Researcher: The target is a DUF6924 domain-containing protein from Streptomyces, with this sequence: MSMRLPDAPYGLVIRTNRTDNDAWETVVGLIHAGIAELAELYPGQEPHPLLTFVDDPGFYELSPDQARVLIDEDQDWEQHGTVFLADFETMTAPGRTLLAVTGHSGDDDAGARWYFRLRPAAVGQVHLALSTKMSFAEFVEDVGDDGVYRY

The starting minibinder is: SSEVVEEIADYLKELAEYFPIYKEYFLEDVEDVRNKGYPEEDLRELLESLRNFNPDDPKDLQKLLRKIKRILG

This is the structural model for those sequences.
């Protein structure tokens, strides 16, 4: 029981694939660009930090199932109820989609999907929505046939 | 009680000014607390959290957002 989610504020974006540091920096840049577009709605304010980016070799090759266990075991899981994984597909595929993963809730139904993919530009807004008014299930309901949330 | 509701609403309005990116969500919470019925125990728990909130602690904000969502959502 030595691995835990970082004790960090905001939503977590966790690198889980080791193979391409330039791809990671590109993904981080795309996520920041999405947040900057959101922040344009509030001119004269510095962009609010929404996310903590985690590049720790201890999380390399972390599976979605393992990430879910870490979320469930987090003692203060109110901060990290959903995490965003930058995995092999994030680093290598043209869409660079990340995997959103949520923990178990008291209301989970058997067979309910607990993950979906999303574009880097959407990560900040999705985290903000999950922190405020939307459930994870509502996003799962809106994914396309390929499992990707595009709005 | 109406006094508790209005004190909560006042804090939520202050949060909306302090955190513009969350403004629309906090203002919706004001409408919800005034117009929907919530158990008094839950309202007093929310009020205590609002009174003790430290806006300079980013972990505190996430905990507060989670509590608001649990009680009002």
């Amino acid at each position: 029981m030595s691995m835990r989610l970082p004790d960090a504020p905001y939503g977590l974006v966790i690198r889980t694939n080791r193979t391409d540091n330039d791809a990671w920096e590109t993904v981080v840049g795309l996520i920041h660009a999405g947040i900057a577009e959101l922040a344009e709605l509030y001119p004269g304010q510095e962009p609010h930090p929404l996310l903590t980016f985690v590049d720790d070799p201890g999380f390399y090759e972390l599976s979605p199932d393992q990430a879910r266990v870490l979320i469930d075991e987090d003692q203060d899981w109110e901060q990290h109820g959903t995490v965003f994984l930058a995995d092999f597909e994030t680093m290598t595929a043209p869409g660079r989609t990340l995997l959103a993963v949520t923990g178990h809730s008291g209301d989970d139904d058997a067979g309910a999907r607990w993950y979906f993919r999303l574009r880097p530009a959407a990560v900040g807004q999705v985290h903000l929505a999950l922190s405020t008014k939307m459930s994870f299930a509502e996003f799962v309901e809106d994914v396309g046939d390929d499992g990707v949330y595009r709005y | 009680s109406s006094e508790v509701v209005e004190e909560i609403a006042d804090y939520l309005k202050e949060l909306a000014e302090y955190f513009p990116i969350y403004k629309e969500y906090f203002l919706e919470d004001v409408e919800d607390v005034r117009n929907k019925g919530y158990p008094e125990e839950d309202l007093r728990e929310l009020l205590e959290s609002l009174r003790n909130f430290n806006p300079d602690d980013p972990k505190d904000l996430q905990k507060l957002l989670r509590k608001i969502k649990r009680i009002l959502g």

Modeller: Every structure and binding outcome here comes from computation, not from experimental measurement.

Researcher: The first round is P20D, in the binder's second helix. The proline rests against the target's Y42 and Q45, and its backbone hydrogen-bonds to Y42. What happens?

Modeller: Predicted binding is essentially unchanged, so the starting design remains the template, the best design so far. Aspartate only grazes the target's Y42, P43 and Q45, suggesting that the proline's contacts contribute little here.

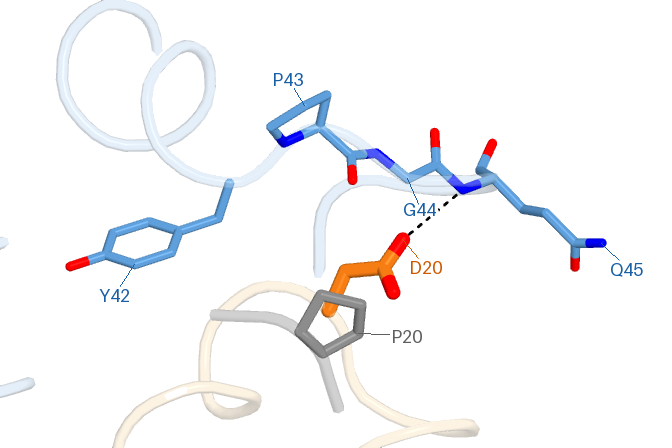
P20D beside target residues Y42, P43, G44 and Q45, with the old side chain gray, the new one orange and the target's residues blue. Only one of the repeated predictions is pictured each time, with dashes for its possible hydrogen bonds; the discussion ignores those that don't recur across predictions.

Researcher: Next door is I21F. The isoleucine touches the target's L38, Y42, L50 and L128.

Modeller: This is expected to be a stronger binder and becomes the template. Phenylalanine keeps those partners and also reaches the target's I35, A39, P47 and H48. The larger ring probably fills this mostly hydrophobic pocket more completely. Elsewhere, binder Q62 gains a hydrogen bond to target H127, while binder K59 leaves target Q79.

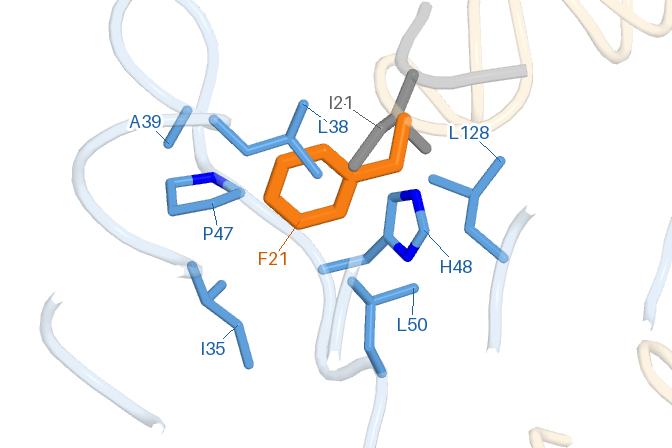
I21F among target residues I35, L38, A39, P47, H48, L50 and L128.

Researcher: What about P20A with F21I? The proline lies against target Y42 and Q45, and the phenylalanine occupies that pocket.

Modeller: The pair gives a poorer predicted binder, and the template stays. Alanine just brushes target Y42, and isoleucine reaches only L38, Y42 and L50. A less well filled pocket is the likely cause, in line with the previous round, though P20A may contribute.

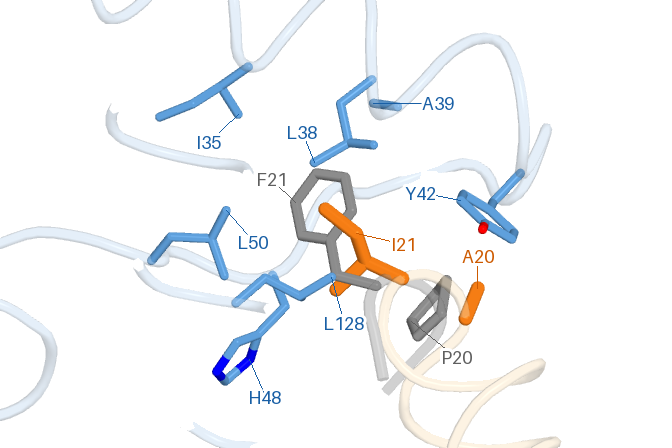
F21I and P20A with target residues I35, L38, A39, Y42, H48, L50 and L128.

Researcher: Now F19A and P20Q. F19, in the loop before the second helix, leans on target H48, and P20 on target Y42 and Q45.

Modeller: We expect a weaker binder, so neither is kept. Alanine loses hold of the target, and glutamine retains only target Q45. Binder Y22 also leaves target H48, although binder L61 meets it, and binder Q62 loses its bond to target H127. Removing a ring from beside H48 plausibly hurts, but the mutations are not separated.

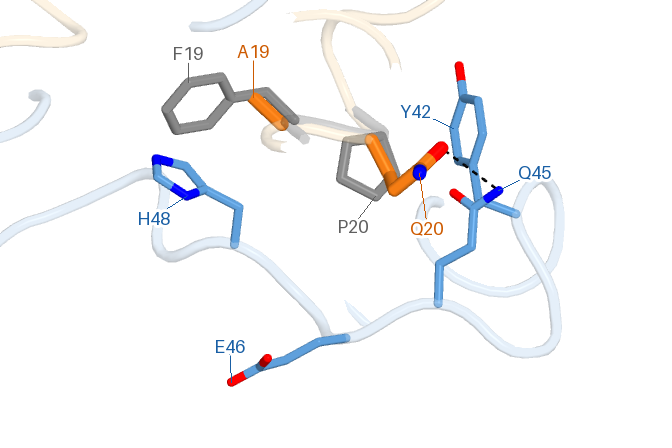
P20Q and F19A near target residues Y42, Q45, E46 and H48.

Researcher: Y22N and D32H are both in the second helix. The tyrosine contacts target H48, L50, L128 and T132, and the aspartate forms a salt bridge with target K133.

Modeller: That design is expected to be a far weaker binder and is dropped. It has no reliable placement on the target, so new contacts cannot be described. Small, polar asparagine probably cannot cover the surface that tyrosine does, and histidine removes the negative charge facing K133.

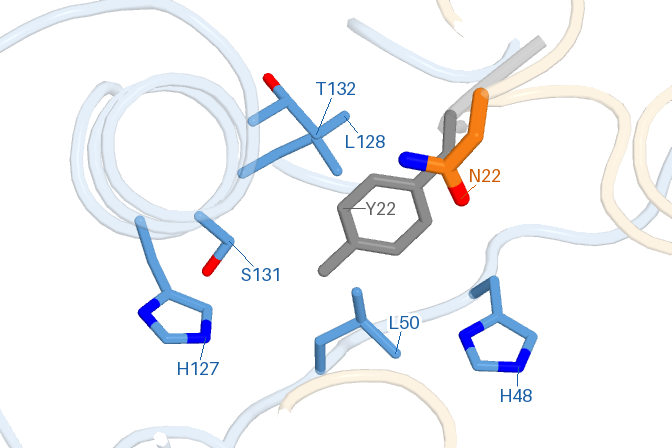
Y22N with target residues H48, L50, H127, L128, S131 and T132.

Researcher: How do Y18K and F19Y fare? Y18, in the first helix, has no lasting contact with the target, while F19 sits against target H48.

Modeller: They make a better predicted binder, and both enter the template. Tyrosine keeps a ring against target H48, lysine skims it, and binder P20 now meets it too. Binder E28 forms a salt bridge with target K133 as binder D29 and D32 lose theirs, and binder Y25 leaves target L128. Fuller coverage of H48 may help, though neither mutation can take the credit alone. The D32 bridge appears dispensable, which points toward Y22N as the trouble in the previous round.

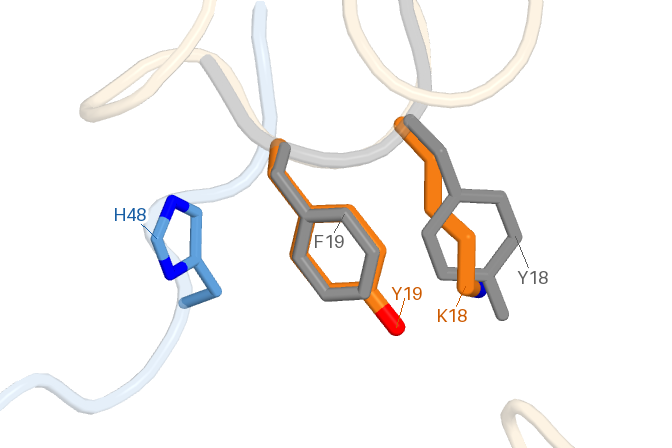
F19Y and Y18K beside target residue H48.

Researcher: Then E24D and D29T, in the second helix. E24 only brushes target Y42, and D29 now has no regular partner on the target.

Modeller: The result is expected to be a stronger binder, so it is the new template. D24 still just brushes Y42, and T29 stays clear of the target. The contacts do not explain the gain.

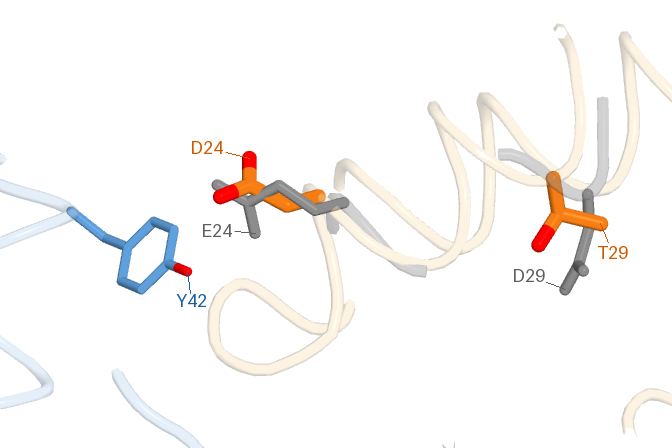
E24D and D29T with target residue Y42.

Researcher: Consider K13A with R70K. K13, in the first helix, is off the interface. R70, in the fourth, makes a salt bridge with target E78.

Modeller: This one is a poorer predicted binder and is set aside. A13 touches nothing on the target, while K70 loses the bridge and only grazes target Q79. Binder P58 also slips off target Y10. Lysine's shorter reach may matter in this setting, but the paired change leaves the cause open.

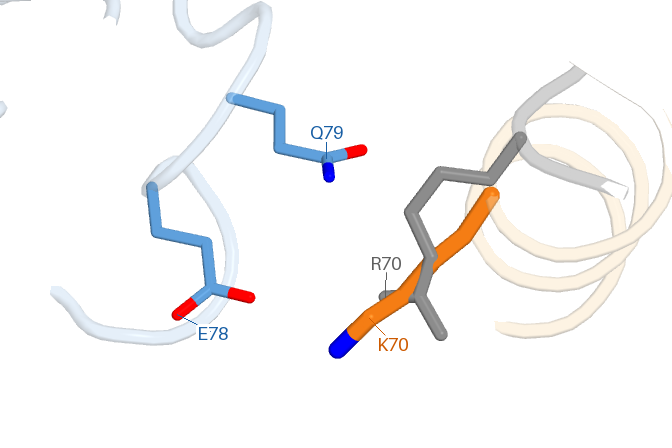
R70K near target residues E78 and Q79.

Researcher: What of F21I with Q62K? F21 fills its pocket, and its backbone hydrogen-bonds to target H48. Q62, in the fourth helix, lies against target Y10 and Q79 and hydrogen-bonds to H127 and S131.

Modeller: A much weaker binder is expected, and the template holds. Isoleucine again reaches only target L38, Y42 and L50. Lysine gives up the glutamine's partners, instead touching target P9 and bonding to the backbone of A8. Binder Y22 loses target L50 as well. Glutamine can both donate and accept hydrogen bonds, whereas lysine's side chain only donates, so a poor polar match may compound the emptier pocket.

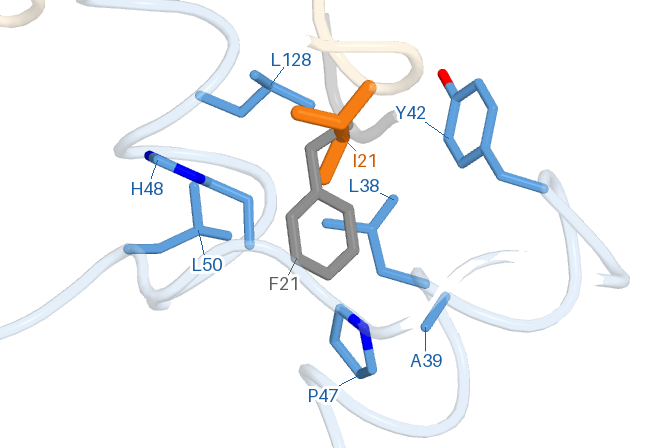
F21I among target residues L38, A39, Y42, P47, H48, L50 and L128.

Researcher: V5I and Y11E change first-helix residues that do not engage the target.

Modeller: The design is neither a better nor a poorer predicted binder, and neither mutation is adopted. The new residues also stay off the target, which probably explains the tolerance.

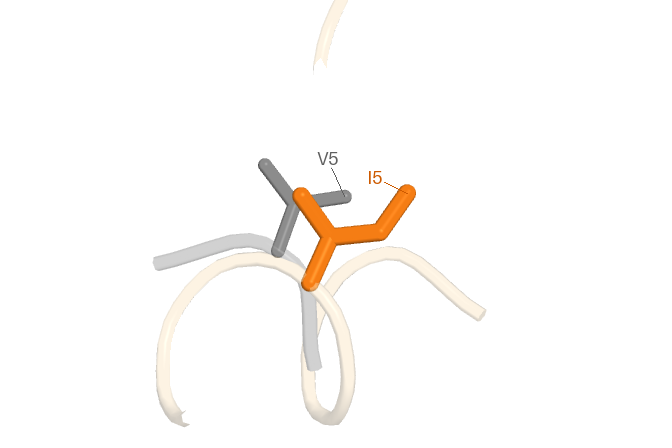
V5I, with no target residue close enough to be drawn.

Researcher: And Y19F with F21I? Y19 rests on target H48, and F21 spans the pocket, with its backbone bonded to H48.

Modeller: It comes out a poorer predicted binder, so we keep the template. F19 still meets target H48. Isoleucine touches target L38, Y42, H48, L50 and L128, but misses I35, A39 and P47, and its backbone bond shifts to Y42. Binder Y22 loses target H48 and L50. Each return to isoleucine has fared worse, which suggests that its short, branched shape suits the pocket less well.

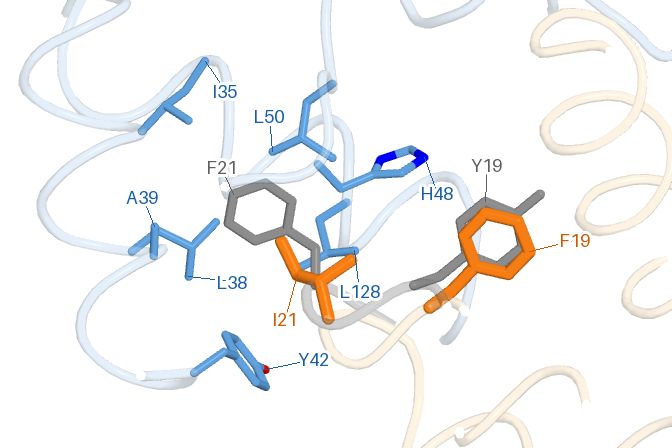
F21I and Y19F with target residues I35, L38, A39, Y42, H48, L50 and L128.

Researcher: Suppose the pocket residue changes by F21M, together with R66N. The arginine, in the fourth helix, lies along target E78.

Modeller: That is expected to be about as strong a binder as the template, which stays. Methionine touches only target A39, Y42 and L50, while asparagine hydrogen-bonds to the backbone of target E78 and Q79. Flexible methionine may be an adequate pocket filler, or the new bonds may offset a loss.

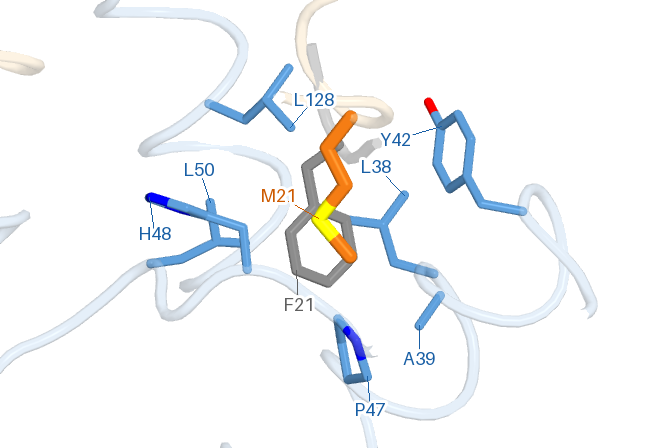
F21M among target residues L38, A39, Y42, P47, H48, L50 and L128.

Researcher: Next come S49E, R51E and R70K. S49 and R51, in the third helix, make no steady contact with the target. R70 has its salt bridge to target E78.

Modeller: Together they give a better predicted binder, and all three join the template. The glutamates stay off the target, and K70 merely brushes E78. Binder Y22 gains a hydrogen bond to target S131 as binder Q62 loses its own, and binder K59 leaves target P9. These shifts do not clearly explain the gain. Since R70K appears in both a losing and a winning design, its own effect is unsettled, but the bridge seems nonessential.

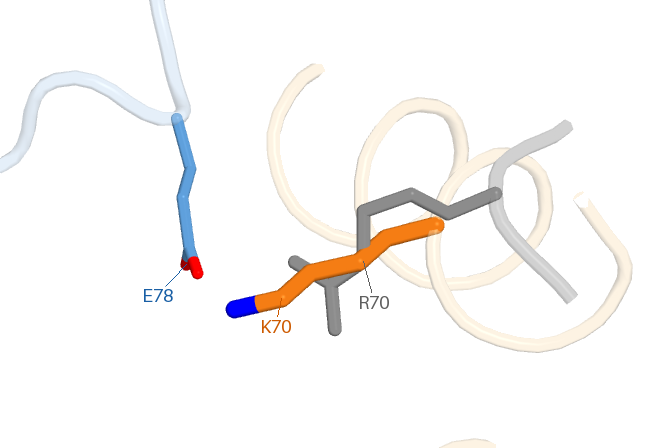
R70K beside target residue E78.

Researcher: K63D is in the fourth helix. The lysine contacts target D76 and Q79, forming a salt bridge with D76.

Modeller: This is a far poorer predicted binder and is discarded. No dependable bound arrangement emerges. Reversing the charge likely turns attraction to target D76 into repulsion, in a loop that also carries the acidic E78.

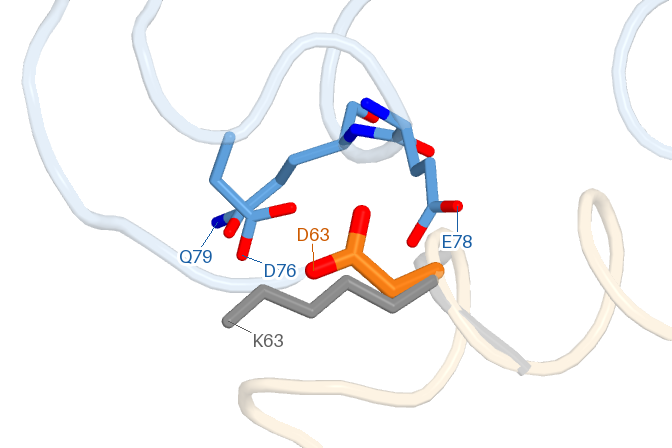
K63D, with the variant laid onto the earlier design's pose, near target residues D76, E78 and Q79.

Researcher: What about K13A, V30I and R44E? They sit in the first, second and third helices, none engaging the target.

Modeller: Expected binding is about level with the template, which is retained. The replacements make no lasting target contacts, and binder K63 losing its touch on target Q79 has no evident cost.

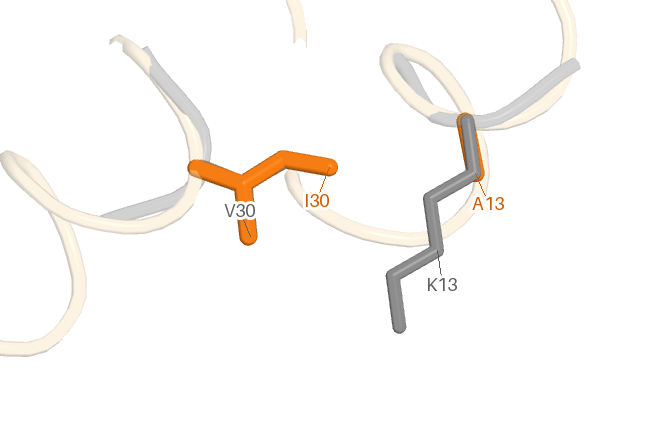
K13A and V30I, with no target residue close enough to be drawn.

Researcher: Now V5I, K36E and R44E. K36 is in a loop, and like V5 and R44 it is off the interface.

Modeller: Predicted binding is much the same, so the template does not change. The new side chains remain off the target, where even these charge reversals seem to matter little.

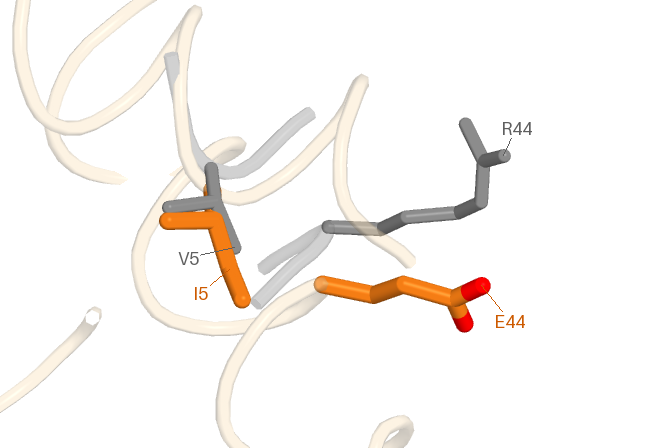
V5I and R44E, with no target residue close enough to be drawn.

Researcher: And K23R with D42S, in the second and third helices? Neither original residue holds on to the target.

Modeller: We expect an equally strong binder, or nearly so, and neither is carried forward. Arginine reaches target Y42, while serine finds no partner. The added contact seems too peripheral to help.

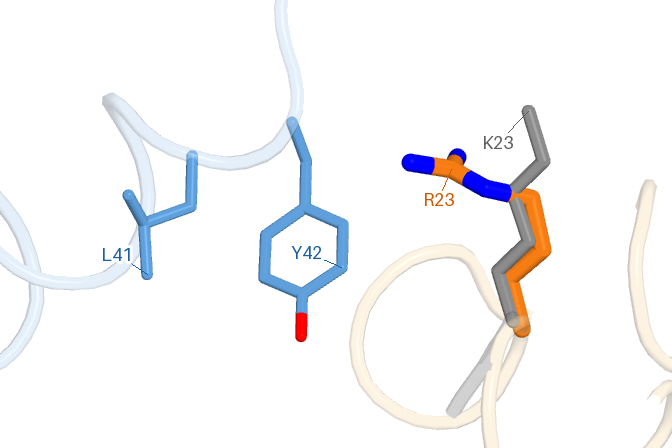
K23R near target residues L41 and Y42.

Researcher: Which design is best overall?

Modeller: The template carrying Y18K, F19Y, I21F, E24D, D29T, S49E, R51E and R70K. It is expected to be a far stronger binder than the start, and its interface is predicted with confidence. Its sequence is: SSEVVEEIADYLKELAEKYPFYKDYFLETVEDVRNKGYPEEDLRELLEELENFNPDDPKDLQKLLRKIKKILG

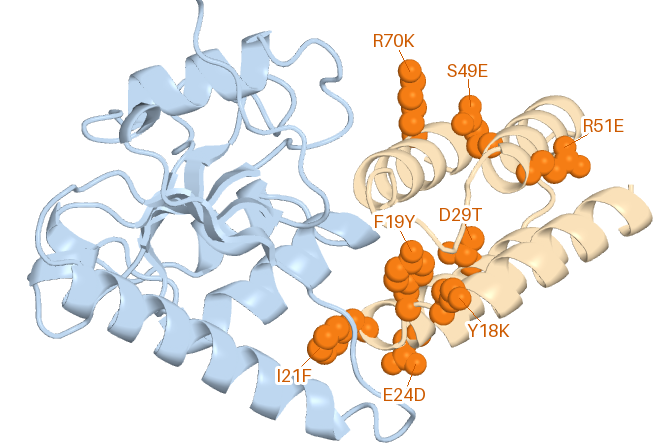
The whole final complex, with the target pale blue, the binder pale orange and the side chains that differ from the start as orange spheres.

Researcher: So what does this target want from a binder?

Modeller: The predictions favor a large hydrophobic side chain at binder position 21, filling the pocket formed by target I35, L38, A39, Y42, P47, H48 and L50. Phenylalanine has the clearest support, and methionine is tolerated alongside R66N. Aromatic residues seem preferred on either side, with binder Y19 against target H48 and binder Y22 across target H48, L50, L128 and T132.

On the fourth helix, they favor a positive charge at binder position 63, facing target D76, and probably glutamine at 62, against target Y10 and Q79. Binder R66 and K69 hydrogen-bond to the target's backbone, while binder E28 and K59 pair with target K133 and D7, though none of these is tested alone.

They argue against an acidic residue at binder position 63 and isoleucine at 21. With less certainty, since these changes come in pairs, they also disfavor small side chains at 19 or 22 and lysine at 62.